# Designing a nanobody against an IS110 family transposase

The target was an IS110 family transposase from Streptomyces, possibly a single domain of it.

Target sequence: MDVLHERCAGVDISKKDAKVCVRTPTAKRRGSFTTETTTWGSTTNQVLALRDHLLAAEVTLVVIEATSDYWKPFYYLLSEDLAVILVNARQV

Starting nanobody, numbered sequentially along its chain: QVQLVESGGGLVQAEGSLRLSCLVSGDVDGLNSAGWYRQAPGKQREFVARITGRGRTTYADSVRGRFTISKDNSKKTLYLQMGSLQPEDTAVYYCRLIWGRDYWGQGTQVTVSS

Predicted structure:
Amino acid sequence: MDVLHERCAGVDISKKDAKVCVRTPTAKRRGSFTTETTTWGSTTNQVLALRDHLLAAEVTLVVIEATSDYWKPFYYLLSEDLAVILVNARQV
Amino acid sequence: QVQLVESGGGLVQAEGSLRLSCLVSGDVDGLNSAGWYRQAPGKQREFVARITGRGRTTYADSVRGRFTISKDNSKKTLYLQMGSLQPEDTAVYYCRLIWGRDYWGQGTQVTVSS
């Protein structure tokens, strides 16, 4: 069941860092998006800075793509202020 | 398994009030990100209100000032207090919980008569 016009960010977690992709509607064309990719560390200060970045971009849904346990700091710190869905999260 | 069951819908006169409840059952430790959505016949499902784990609330412009979202983590229940109801608020109201995965209730009908 889909909610239309959800502003999403994808987060791909690795051991070292997180790659974050935010889709933002472009002002130049209706229905078009600009995609921006940034990289964030896993320290508490870095994850909270990521939170603030996503809130400023008006992201309403965060999808964390992870294959290991490194997603946990991001999930628990982000989920206090953002809706977070986990995909491909497997225990190693 | 997580289940969401809405209640409190019904028929109400314009300018009236209703309080919707969404009981969350199953293996959840709290209500981190929860919200209400609605769908009128022939229309797309639209956002109404959301509340974060920290308690920050956000409302659709059409309901701001009239509706209040709240939660009770100990009862695992999400609420929507709807005031100053108008016929255009008529819809099926759905609760949504995002707790690692995306969960939806079955919906409760709200009908506002003039």

All structures and binding effects described here were predicted by computer, and none was measured in a laboratory.

## Step 1: S33->D and R96->L

We began with S33->D in the binder's CDR1 and R96->L in CDR3, and the predicted effect was negative. S33 had rested against target A83, while R96 had formed a salt bridge with target E6. The variant could not be placed with confidence. Adding an acid near alanine or removing the bridge might each have been costly, but the pair could not be separated. The starting design remained the reference, our best so far.

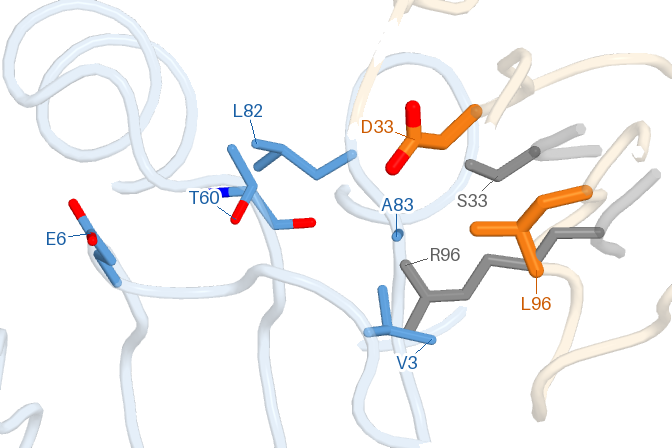
S33->D and R96->L near target A83 and E6, with old side chains gray, new ones orange and target residues blue. Throughout, dashed lines are the polar contacts of just the one model drawn; the description keeps to bonds found in a majority of the models.

## Step 2: G100->F and R101->Y

With G100->F and R101->Y in CDR3, predicted affinity rose sharply. G100 had offered backbone hydrogen bonds to target Y75 and L86. Phenylalanine kept these and laid its ring against target W71, Y75, Y76 and L86. Where R101 had only grazed target I85, tyrosine leaned on L86. Binder N32 also gained a hydrogen bond to target Y75.

Covering this aromatic, hydrophobic patch probably drove the gain, though neither substitution was tried alone. Both went into the new reference.

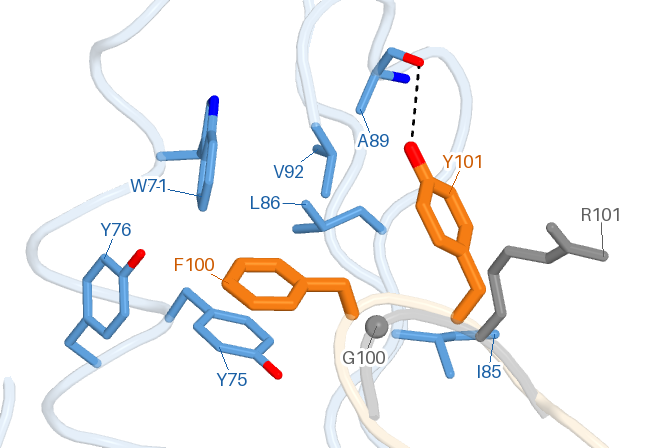
G100->F and R101->Y beside target W71, Y75, Y76 and L86.

## Step 3: T52->L

T52->L in CDR2 gave a design expected to be a much weaker binder. Threonine had hardly reached target E80 and D81, whereas leucine pressed against target D81 and L82. However, binder G53 and R54 lost their backbone hydrogen bonds to target E80, and binder N32 lost its bond to target Y75. In this setting, the larger side chain may have displaced its neighbours. We kept threonine.

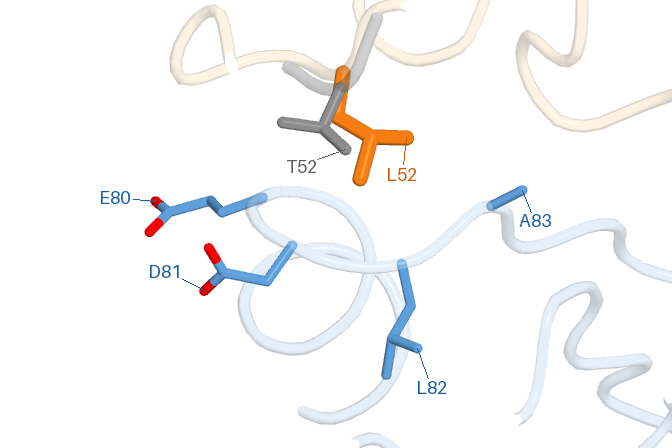
T52->L beside target E80, D81, L82 and A83.

## Step 4: Y101->F

Next came Y101->F in CDR3, which left predicted affinity about level. The ring traded its contact with target L86 for one with target V92, another hydrophobic partner. The hydroxyl therefore seemed dispensable, but removing it brought no advantage, and Y101 stayed.

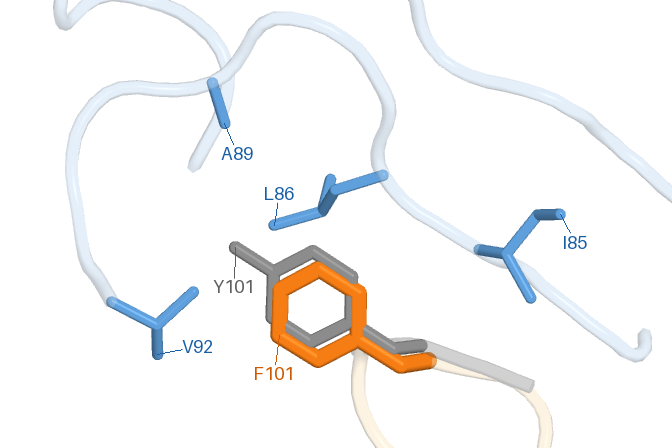
Y101->F near target L86 and V92.

## Step 5: N32->Q and G53->H

Combining N32->Q in CDR1 with G53->H in CDR2 made the nanobody far less likely to bind, by the model. N32 had hydrogen-bonded to target Y75, and G53 to the backbone of target E80. Both replacements were larger, but without a reliable predicted complex, the cause remained unclear. Neither was retained.

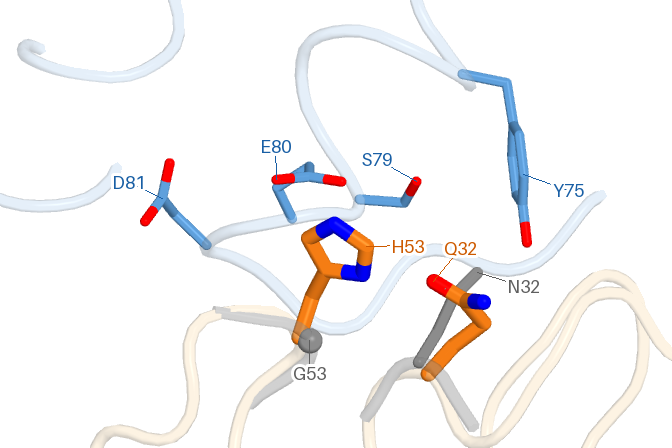
N32->Q and G53->H laid onto the earlier design's pose, near target Y75 and E80.

## Step 6: G53->K

For G53->K in CDR2, the predicted effect was positive. Glycine's backbone hydrogen bond to target E80 gave way to a lysine that lay along E80 and formed a salt bridge with it. Target E80 and D81 made this helical surface acidic, so a flexible, positive side chain plausibly suited it. Elsewhere, binder R50 met target T60 and binder W104 met target L4. K53 joined the reference.

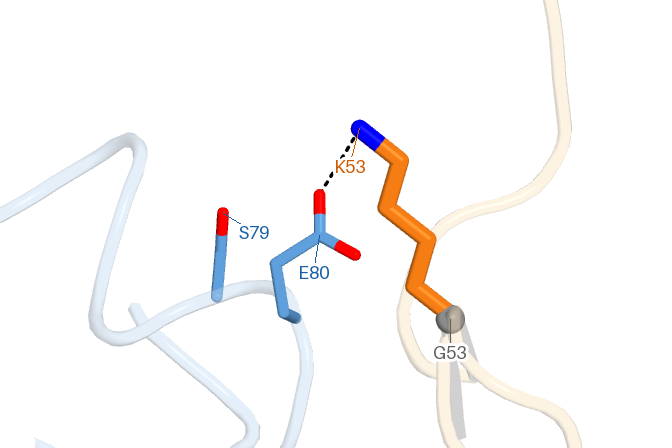
G53->K beside target S79 and E80.

## Step 7: T52->L

When T52->L was made with K53 present, predicted affinity fell. Threonine had rested on target D81, while leucine settled against target L82 and A83. Binder R54 lost its backbone hydrogen bond to target E80, and binder W104 left target L4. The new nonpolar contacts apparently did not repay those losses, so the reference stood.

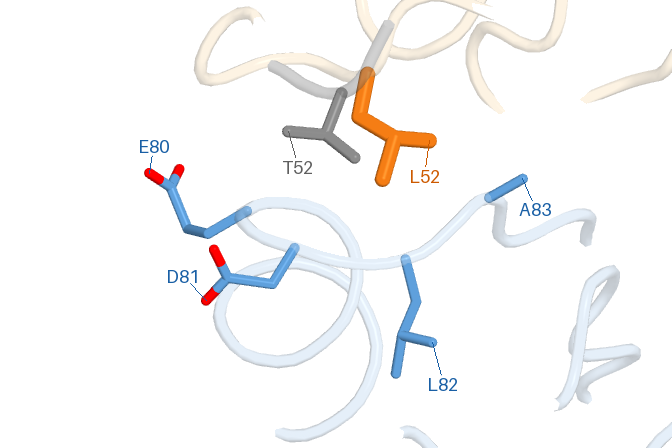
T52->L among target D81, L82 and A83.

## Step 8: S33->R and R50->L

The pairing of S33->R in CDR1 and R50->L in CDR2 had a strongly negative predicted effect. S33 had sat against target A83, and R50 against target T60. No dependable binding arrangement emerged for the variant. Arginine may have been too bulky for the serine's place, but this step could not assign blame. We carried neither forward.

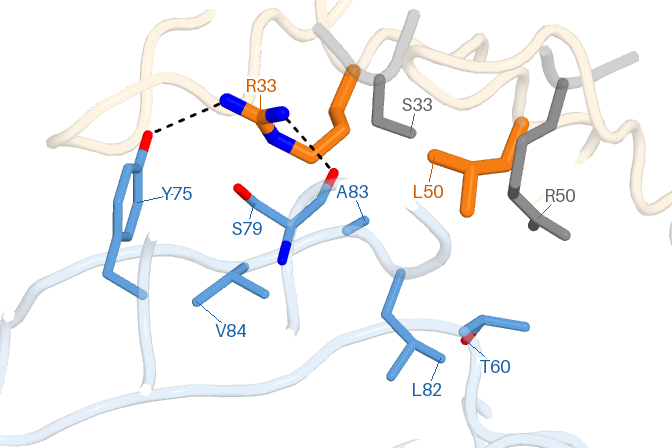
S33->R and R50->L near target A83 and T60.

## Step 9: K53->S and R96->Y

After K53->S in CDR2 and R96->Y in CDR3, the model judged binding much less likely. Serine could not supply lysine's salt bridge to target E80, and tyrosine replaced an arginine that now only brushed target L61. The variant's placement was uncertain, so the lost charge pair was just one possible explanation. The reference was unchanged.

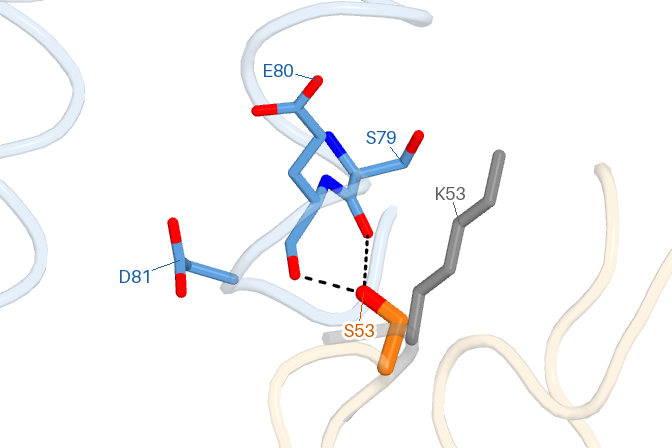
K53->S near target S79, E80 and D81.

## Step 10: I98->T

I98->T in CDR3 was expected to bind about as well as the reference. Isoleucine had covered target A83 and V84, while the smaller threonine touched A83 and I85. Binder R45 gained a backbone hydrogen bond to target L4, but binder Y101 slipped off target L86, and other framework contacts shifted. Gains and losses may have cancelled. Isoleucine stayed.

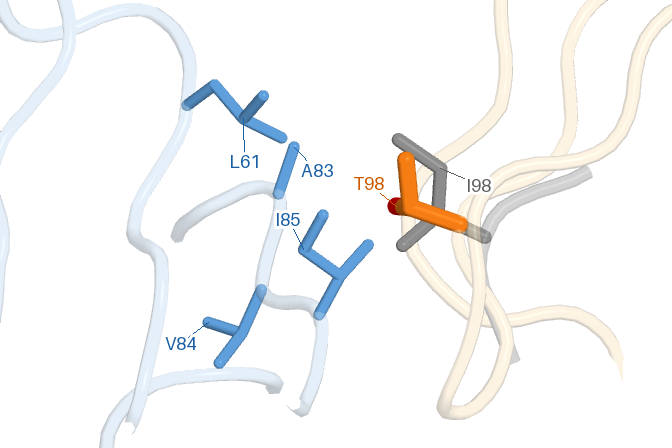
I98->T beside target A83, V84 and I85.

## Step 11: R50->L and I98->L

Together, R50->L in CDR2 and I98->L in CDR3 produced a design expected to be a stronger binder. Position 50 moved from target T60 to A83, and position 98 from target A83 and V84 to I85. Leucines plausibly suited this nonpolar stretch.

In the framework, binder Y37 gained a hydrogen bond to target H5, which binder F47 also touched. Binder R56 bonded to the backbone of target D81, while binder R54 gave up its backbone bond to target E80. Neither leucine could be credited alone, although the result suggested that L50 had not by itself caused the loss in step 8. Both entered the reference.

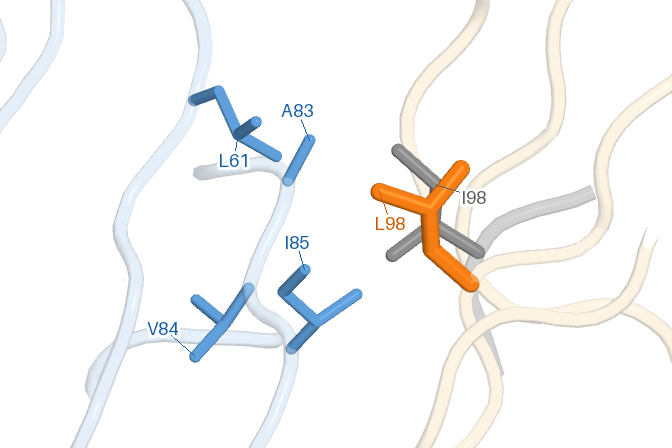
I98->L beside target A83, V84 and I85.

## Step 12: N32->S

With N32->S in CDR1, the predicted effect was essentially neutral. Asparagine had hydrogen-bonded to target Y75, and the shorter serine made no lasting contact. That bond evidently contributed little here. With nothing gained, we kept N32.

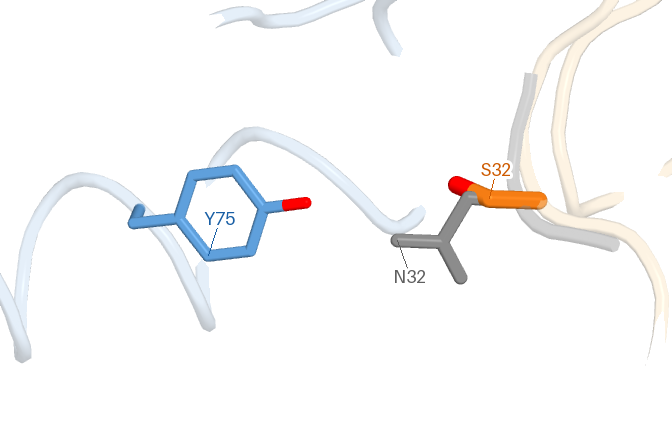
N32->S near target Y75.

## Step 13: T52->L and D102->E

Predicted affinity hardly moved with T52->L in CDR2 and D102->E in CDR3. Position 52 shifted from target D81 and L82 to L82 and A83, and binder R56 lost its bond to the target D81 backbone. E102 kept aspartate's contact with target I85 but approached the like charge of target D2.

The contacts did not clearly explain why leucine was tolerated this time, and both the reference and the accompanying substitution differed from before. Neither change was adopted.

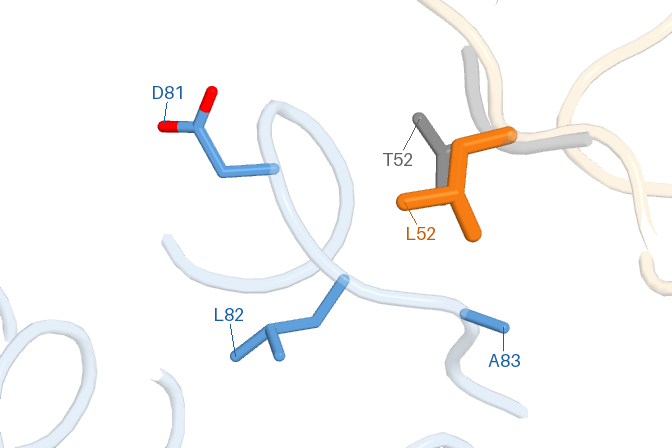
T52->L beside target D81, L82 and A83.

## Step 14: K53->R and Y101->G

K53->R in CDR2, joined by Y101->G in CDR3, lowered predicted affinity steeply. Arginine preserved the salt bridge to target E80 and added hydrogen bonds to target S79 and the Y76 backbone. Glycine, however, scarcely reached target L86, where tyrosine had rested. Losing the ring, and perhaps loosening the loop, seemed the likelier cause, though this was not isolated. We retained K53 and Y101.

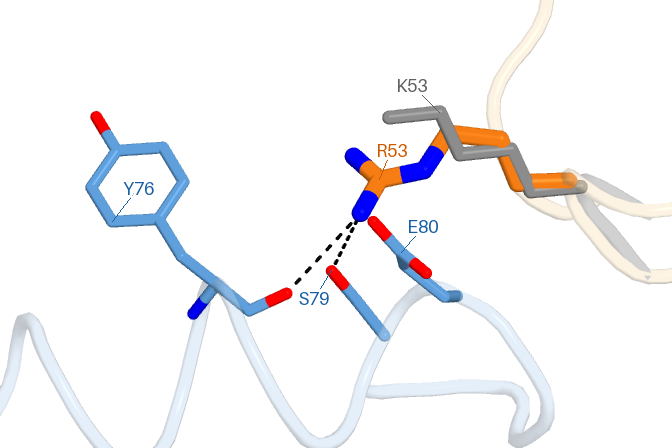
K53->R near target Y76, S79 and E80.

## Step 15: S33->N

On its own, S33->N in CDR1 left the nanobody far less likely to bind, by the model. Asparagine kept serine's contact with target A83 and added hydrogen bonds to the backbone of target S79 and L82. Meanwhile, binder Y37 lost its hold on target L4 and H5, and binder N32 its bond to target Y75. The larger residue may have shifted the whole interface, consistent with the poor predictions for the pairs containing D33 or R33. Serine stayed.

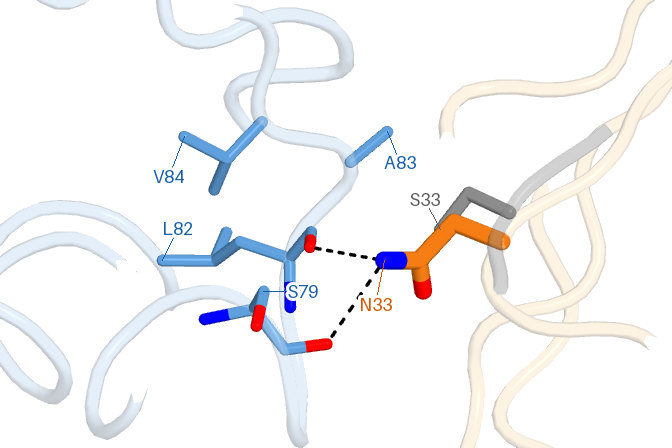
S33->N near target S79, L82 and A83.

## Step 16: K53->G and Y101->G

The design with K53->G in CDR2 and Y101->G in CDR3 was expected to be a far weaker binder. Position 53 lost its salt bridge to target E80, and position 101 no longer held target L86. Binder F100 also lost both its side-chain contact and its backbone hydrogen bond with L86. New hydrogen bonds from binder T52 and R54 to the target E80 backbone apparently could not compensate. The ring at 101 may have helped seat F100, but the substitutions' shares remained unknown, and neither was kept.

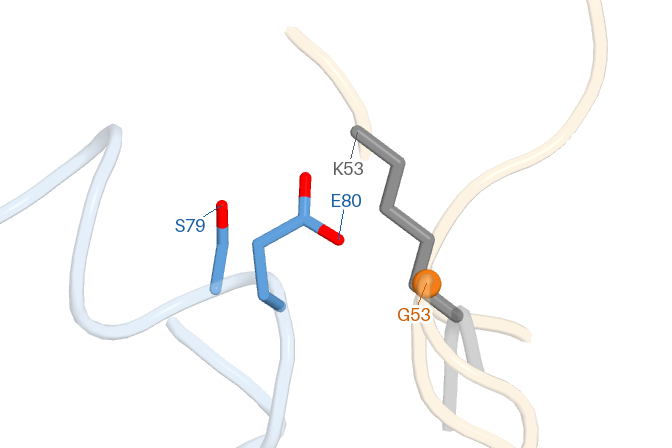
K53->G near target S79 and E80.

## What the predictions favored

The best design overall came from step 11 and carried R50->L, G53->K, I98->L, G100->F and R101->Y. Its interface was modelled with confidence, and its predicted affinity was far above the start's.

Final sequence: QVQLVESGGGLVQAEGSLRLSCLVSGDVDGLNSAGWYRQAPGKQREFVALITKRGRTTYADSVRGRFTISKDNSKKTLYLQMGSLQPEDTAVYYCRLLWFYDYWGQGTQVTVSS

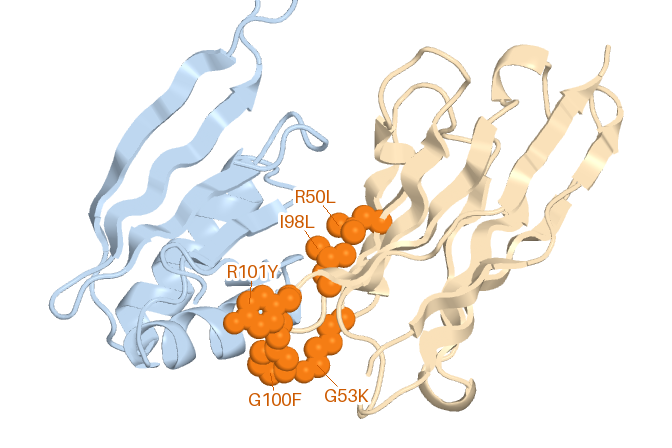
The final complex, with the target pale blue, the binder pale orange and side chains differing from the start as orange spheres.

The predictions favored aromatic side chains at binder positions 100 and 101: phenylalanine against target W71, Y75, Y76 and L86, with tyrosine or phenylalanine beside it. They favored lysine at 53, which joined binder R54 in facing the acidic target E80 and D81. Leucines at 50 and 98, taken together, suited target A83 and I85. Framework Y37, R45, F47 and W104 met target L4 and H5, though none was varied.

Binder positions 32 and 98 tolerated smaller polar residues. The model argued against enlarging S33 and gave no reason to replace T52 with leucine. Glycine at 101 and replacements of R96 also fared poorly, though only in pairs. Extra hydrogen bonds were no guarantee of higher predicted affinity, and the favored design combined aromatic cover around target Y75 and L86 with positive charge at target E80.